The target was translation initiation factor IF-3, with the sequence: MAPTRTTKEFRISDPRTNDRIRVPEVRLVGPAGEQVGVVRIEVALRLAQEADLDLVEVAPNSKPPVVKIMDYGKFKYEAAQKAKEARRNQANTVLKEVRFRLKIEAHDYTTKLKRAEGFLQAGDKVKAMILFRGREQSRPEQGVRLLRKFAEDVAEYGTVESNPTIDGRNMVMVIAPHKNKSEVKTEQNAQRAANKEAARQARGTTGAEPEAAPAAEPAPAE

The starting design was a 91-residue minibinder: SAEYYGTVVAIYTYQFAEEVKKNGKLDKELLKEFMETVEKEVEAIKDSEEFKEIEKEYKEIMEKIKNSNNLNEVINELLKLFILFYDKYMQ

Structure prediction before any mutation:
Amino acid sequence: MAPTRTTKEFRISDPRTNDRIRVPEVRLVGPAGEQVGVVRIEVALRLAQEADLDLVEVAPNSKPPVVKIMDYGKFKYEAAQKAKEARRNQANTVLKEVRFRLKIEAHDYTTKLKRAEGFLQAGDKVKAMILFRGREQSRPEQGVRLLRKFAEDVAEYGTVESNPTIDGRNMVMVIAPHKNKSEVKTEQNAQRAANKEAARQARGTTGAEPEAAPAAEPAPAE
Amino acid sequence: SAEYYGTVVAIYTYQFAEEVKKNGKLDKELLKEFMETVEKEVEAIKDSEEFKEIEKEYKEIMEKIKNSNNLNEVINELLKLFILFYDKYMQ
């Protein structure tokens, strides 16, 4: 009996690893990404065993097939965590709007560019909008040029997620930040802690001696 | 099967992205070789319904990778490529 929806439940496939790789020659990539080149399978297996790692077929249709030395179990765990993080970030992403008129002056453009950079640095997506007036809607190419210039100007901080498209009476482009909200928060907390420690050490002439080490936690340690 | 080749694309992409991040620089020849390798694996699944659902996004990502000289942009697109295949084939 063919189970309903079983193809999705049974479709997780592992690649060929170690002794399951049954070709005479492979193109080997080392654990640090070293391009070792074409070697016999016996050589690739030995190198993986010497590193106490797995040999994993990552491109079976290449000629010869490409294999990589890696800890496959660690890869599966890390890949699942990265995918879960990506889904969570999509669900929690804040979309900040930056609105342009087609004939925006340079000062106003720079102001809006700086705001967009701030949003992207904070881990927010930016929805860049052109608000068309009158006949501007019938000739959208100037809007596309403006948004492409904007995308280039923020490229250090974000990447185009959605190309310019017409949305009602507006043109809309979405830029995703390079660093997600969680990554930005973690870095900010670490930086804040480092700055606080540096400031305490900079005041060291009044409290530099070891007795000033944090003696107690302020919360429940009491 | 389509699941097998989609899975190896996800694995290869993840591992390549990690190496690019670790090296901190963009090697255009390695990137070209990576893209050609991925394209060969995708040939095995290009006619499947599962791949057709992601084909437009796949092509957009590959085009951005091909045309970019920005390290951070390439890393971001490689992550998107990984997630695209992971969600389709490894979930």

Binder helix 1 lay across a largely nonpolar patch formed by target P15, V58, P60, M70 and F75. Helix 2 met the target loop around N61, while helix 4 reached the target helix bearing A79, K82 and A83 and the strand around T159. All structures and effects on binding were computed by a predictive model, not measured. Each variant was built on and compared with the best design so far, called the reference.

## Variant 1: E41L/L79F

By the model, E41L/L79F made the design far less likely to bind. In binder helix 2, E41 had hydrogen-bonded to target N61 and the backbone of N61 and S62, whereas leucine only rested against P60 and N61. Binder residue 79 touched target K82 before and after. The lost hydrogen bonds were a plausible cause, although the replacements were not tested separately.

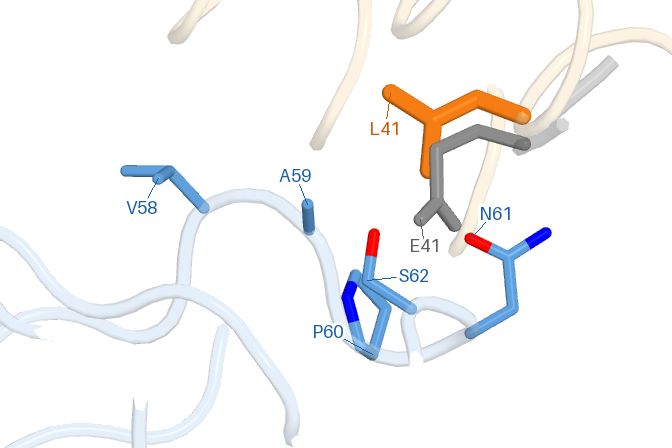
E41L beside target A59, P60, N61 and S62, with the old side chain gray, the new one orange and target residues blue. Throughout, dashed lines are the polar contacts of just the one model drawn; the text follows the consensus of the predictions, so the two can differ.

## Variant 2: Y5R/E33I

Predicted binding was much less likely with Y5R/E33I. In helix 1, arginine gained a hydrogen bond to target N61 but gave up the tyrosine's contact with P60. In helix 2, isoleucine removed the salt bridge from binder E33 to target R27. Either loss could have mattered.

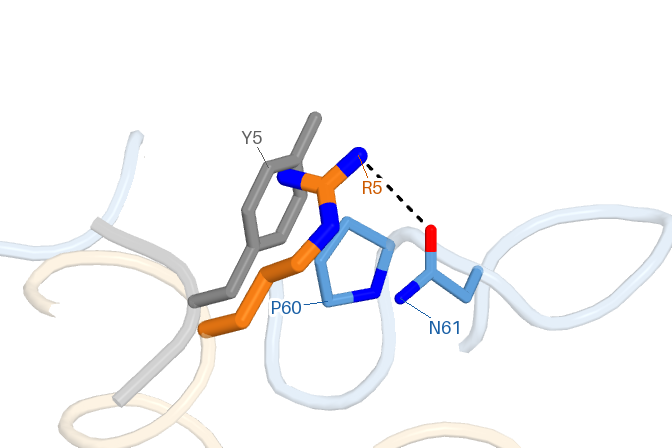
Y5R with target P60 and N61.

## Variant 3: E3D/E41V

The E3D/E41V variant was far less likely to bind, by the model, and could not be placed reliably on the target. Its contacts were therefore unknown, but it shortened the helix 1 acid that had paired with target R11 and removed the carboxylate that had held the target's N61 loop.

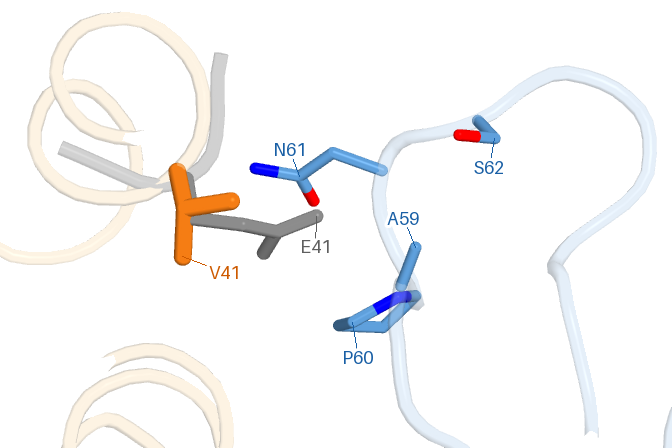
E41V at the target loop from A59 to S62.

## Variant 4: V8M

V8M sharply lowered the modelled likelihood of binding. The helix 1 valine had sat against target V58 and P60; methionine kept these contacts and also reached P15. However, binder E3 lost its salt bridge to target R11, and binder Y4 its hydrogen bond to the target R16 backbone. The longer side chain may have kept the helix from seating closely.

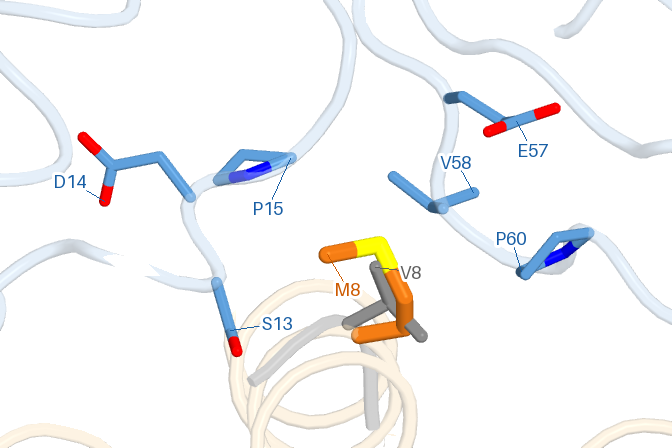
V8M among target P15, V58 and P60.

## Variant 5: T7I/V8G

With T7I/V8G the design was more likely to bind, by the model, and it became the reference. Isoleucine packed against target S13 and P15, which threonine had only grazed, while glycine gave up most of the valine's contact with V58 and P60. Further along helix 1, I11 reached target V58, and binder Y14 and E19 gained hydrogen bonds to target E78 and the G33 backbone, respectively, although other hydrogen bonds were lost. The helix appeared to have settled into a better fit.

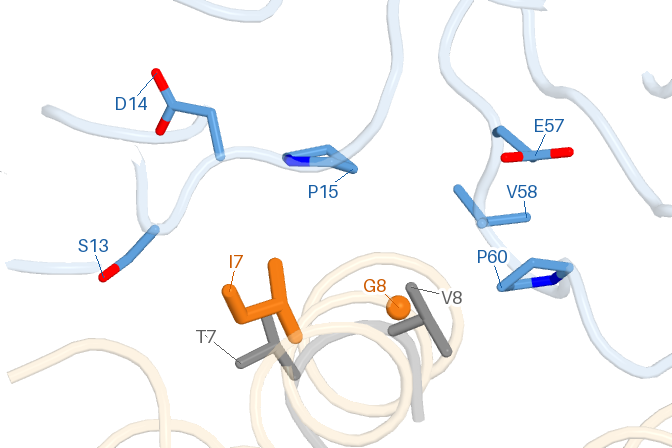
T7I/V8G facing target S13, P15, V58 and P60.

## Variant 6: I7T

The reversion I7T left the predicted likelihood of binding about the same, and I7 was kept. Threonine exchanged packing against target S13 and P15 for a hydrogen bond to the S13 backbone. Because this variant differed from the start only by V8G, it pointed to glycine as the main source of the preceding gain, perhaps through relief of crowding.

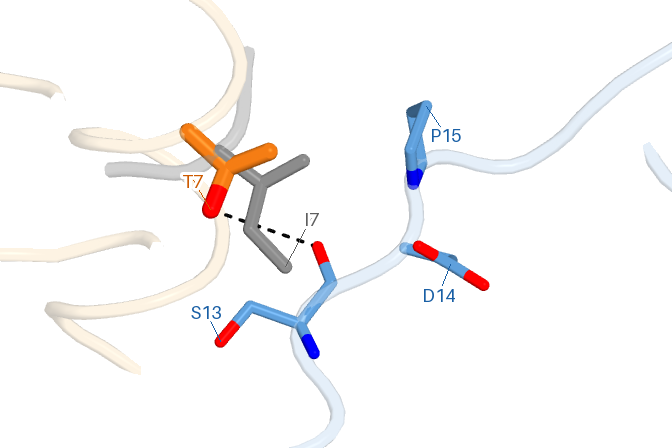
I7T next to target S13, D14 and P15.

## Variant 7: E3L

The model found E3L far less likely to bind and gave no dependable bound structure. In this reference, binder E3 only brushed target S13, so its contacts did not explain the size of the effect. A negative charge near target R11 may still have been useful.

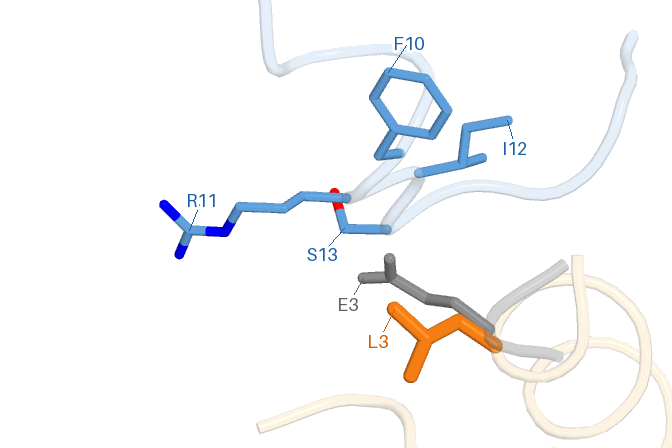
E3L near target F10, R11, I12 and S13.

## Variant 8: F34Q/M90F

F34Q/M90F also made binding much less likely in the model, leaving the binder's placement uncertain. F34, in helix 2, had made no consistent target contact and may have supported the binder's own fold. M90, in helix 4, had lain against target F75, where a rigid ring might fit poorly. The two effects could not be separated.

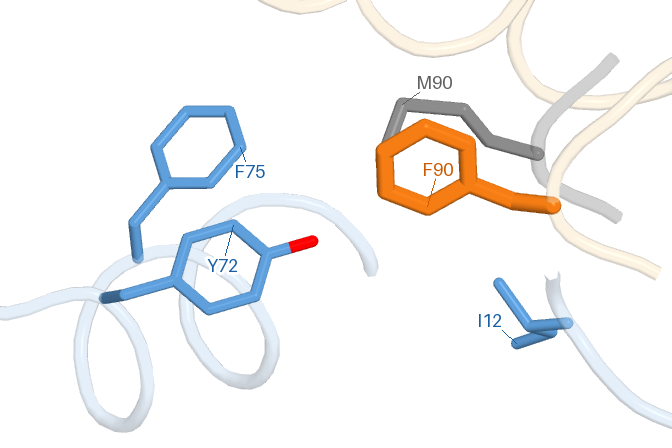
M90F with target I12, Y72 and F75.

## Variant 9: Y14F/Q15V

A large fall in the predicted likelihood of binding followed Y14F/Q15V, and no reliable complex emerged. In helix 1, Y14 had contacted target F75 and K82 and hydrogen-bonded to E78, while binder Q15 had reached target K68 and M70. Phenylalanine lacks the hydroxyl and valine the reach of glutamine, so either could have contributed.

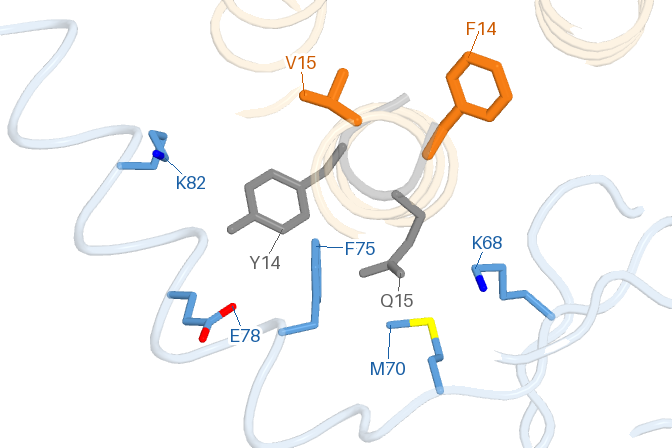
Y14F/Q15V laid onto the earlier design's pose, with target K68, M70, F75, E78 and K82.

## Variant 10: E41V

On its own, E41V was far less likely to bind, by the model, and its position on the target was unresolved. The reference glutamate had packed along target A59, P60 and N61 and hydrogen-bonded to S62 and the N61 and S62 backbone. A valine side chain cannot make such bonds, suggesting that this replacement could have sufficed for the loss in variant 3.

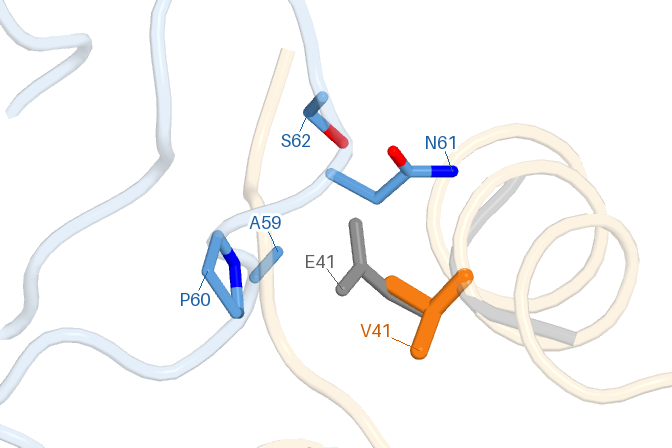
E41V superposed on the earlier design's pose, beside target A59, P60, N61 and S62.

## Variant 11: I7T/Y12L

The model judged I7T/Y12L less likely to bind. Threonine again hydrogen-bonded to the target S13 backbone, and leucine kept the helix 1 tyrosine's contact with target V58. Elsewhere, binder E19 lost its polar links to target G33 and K68, and binder L30 left target Q35. Since I7T alone had been neutral, Y12L was the likelier cause, perhaps because the smaller residue let the helix shift.

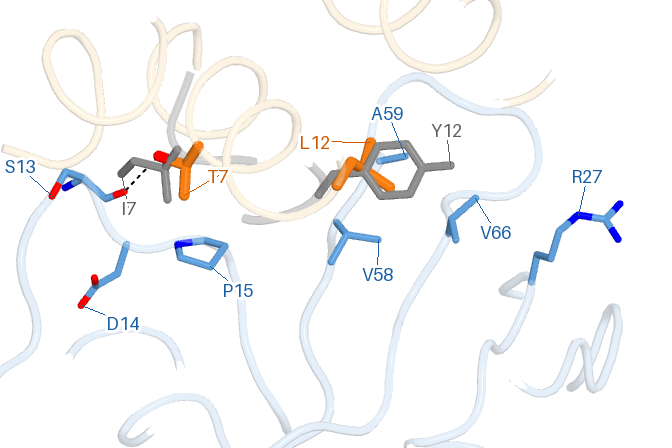
I7T/Y12L with target S13, P15, R27, V58 and V66.

## Variant 12: K80L

K80L was about as likely to bind as the reference, by the model, and was not carried forward. The helix 4 lysine had only skimmed target E161, and leucine made similarly slight contact with target Q90, consistent with a peripheral position.

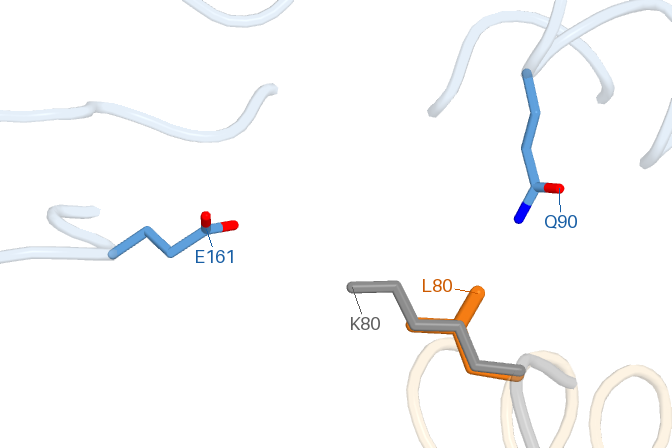
K80L with target Q90 and E161.

## Variant 13: E41H

With E41H, modelled binding became far less likely, and no trustworthy placement was obtained. Histidine can form hydrogen bonds, but its mostly neutral ring probably could not reproduce the way a carboxylate engaged the backbone of target N61 and S62. Polarity alone seemed insufficient here.

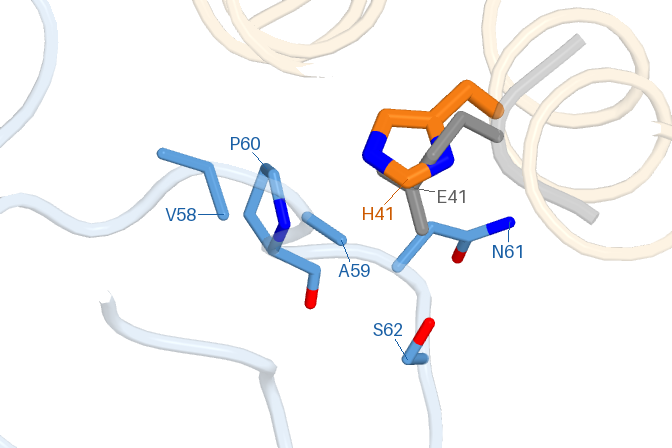
E41H against target residues V58 to S62.

## Variant 14: I7P

I7P greatly reduced the computed likelihood of binding. Where isoleucine had packed against target S13 and P15, proline made only glancing contact, and the hydrogen bonds from binder Y14 to target E78 and from binder E19 to target G33 disappeared. Threonine had been tolerated with little packing, so the likelier explanation was distortion of helix 1 by proline, which lacks a backbone amide hydrogen.

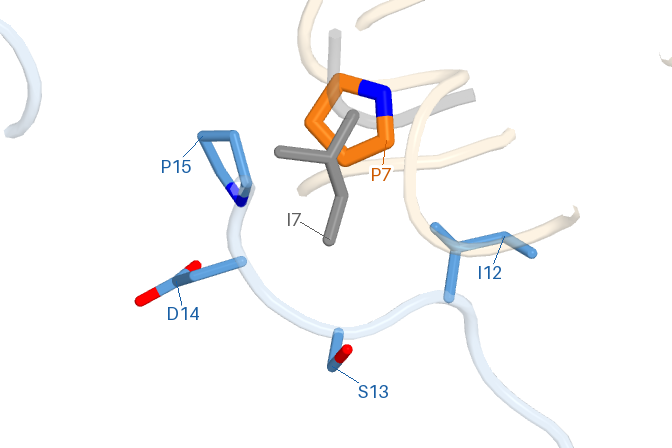
I7P alongside target I12, S13, D14 and P15.

## Variant 15: E73N

E73N made the design more likely to bind, by the model, and joined T7I/V8G in the reference. In helix 4, asparagine kept the contact with target T159 and added a hydrogen bond to the V160 backbone. Binder N70 also reached target T159, and binder I11 reached target V56. A short amide suits exposed strand backbone, and removing a negative charge near target E161 may also have helped.

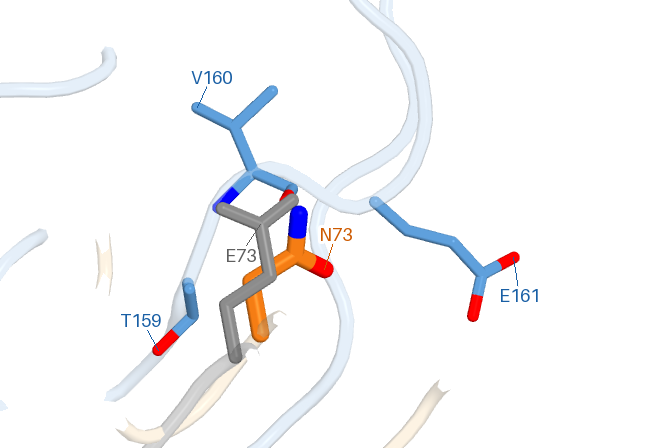
E73N beside target T159, V160 and E161.

## Variant 16: E19Y

The predicted chance of binding hardly moved with E19Y, so E19 stayed in helix 1. Tyrosine still touched target G33 but lost the hydrogen bond there, the A32 contact and the salt bridge to K68. Binder N73 also lost its bond to target V160. The contacts did not explain why these losses cost so little.

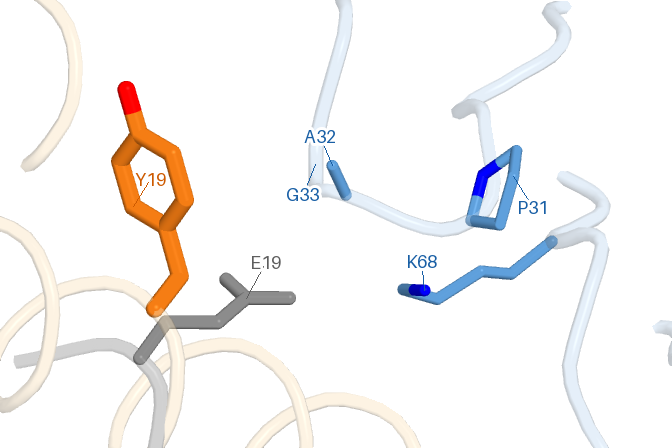
E19Y near target A32, G33 and K68.

## Variant 17: F82V

By the model, F82V was far less likely to bind, and its bound arrangement was uncertain. The helix 4 phenylalanine had spanned target F75, A79 and K82. Valine was probably too short to cover these successive helical turns, and its branched side chain is also less favorable in a helix.

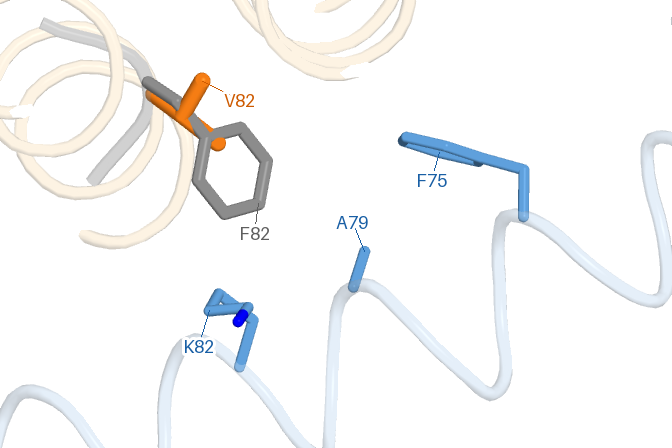
F82V overlaid on the earlier design's pose, with target F75, A79 and K82.

## Variant 18: E3D

E3D made no appreciable difference to the modelled likelihood of binding and was not adopted. In this reference, glutamate lay against target R11 and hydrogen-bonded to the I12 backbone, whereas aspartate scarcely reached either. Set beside E3L, tested on an earlier reference, this suggested that charge or polarity mattered more than exact contacts.

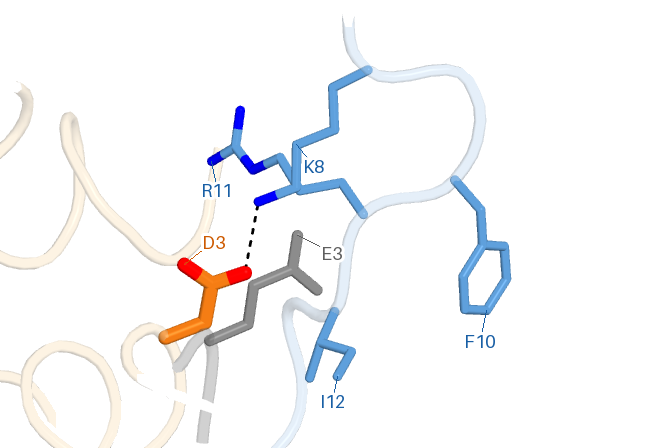
E3D with target K8, F10, R11 and I12.

## The resulting design

The best design carried T7I/V8G/E73N. By the model it was far more likely to bind than the start, and its interface was predicted with confidence.

Its sequence was: SAEYYGIGVAIYTYQFAEEVKKNGKLDKELLKEFMETVEKEVEAIKDSEEFKEIEKEYKEIMEKIKNSNNLNNVINELLKLFILFYDKYMQ

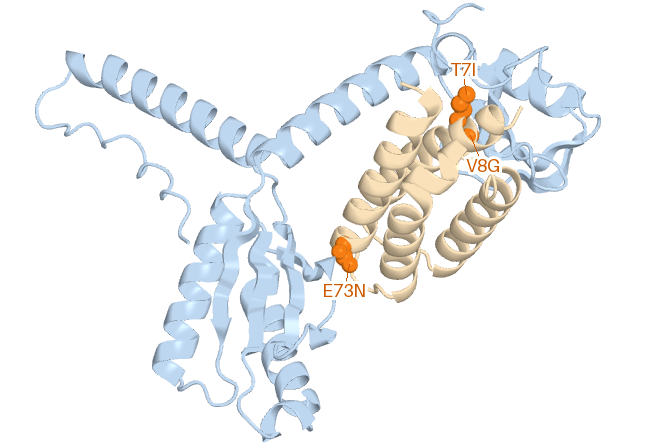
The whole final complex, with the target pale blue, the binder pale orange and the side chains that differ from the start as orange spheres.

The predictions favored a binder whose helix 1 lay closely over target P15, V58 and M70, with Y4, I11 and Y12 supplying nonpolar contact. Binder position 8 did best as glycine and poorly as methionine. Position 7 accepted isoleucine or threonine but not proline, and position 12 appeared to prefer tyrosine to leucine. Either acid served at position 3, near target R11, where leucine was disfavored.

Beyond helix 1, the predictions favored glutamate at binder position 41 for the backbone of the target's N61 loop, asparagine over glutamate at binder position 73 for the target strand at V160, and a large aromatic residue at binder position 82 against target F75, A79 and K82. They argued against valine or histidine at binder position 41 and valine at 82. Binder positions 19 and 80 tolerated the replacements tried, while 5, 14, 15, 33, 34, 79 and 90 were changed only in unfavorable pairs, leaving their individual needs open. Overall, the predictions favored close fit on the nonpolar surfaces and suitable hydrogen-bonding groups at the N61 loop and V160 strand, rather than added hydrophobic bulk.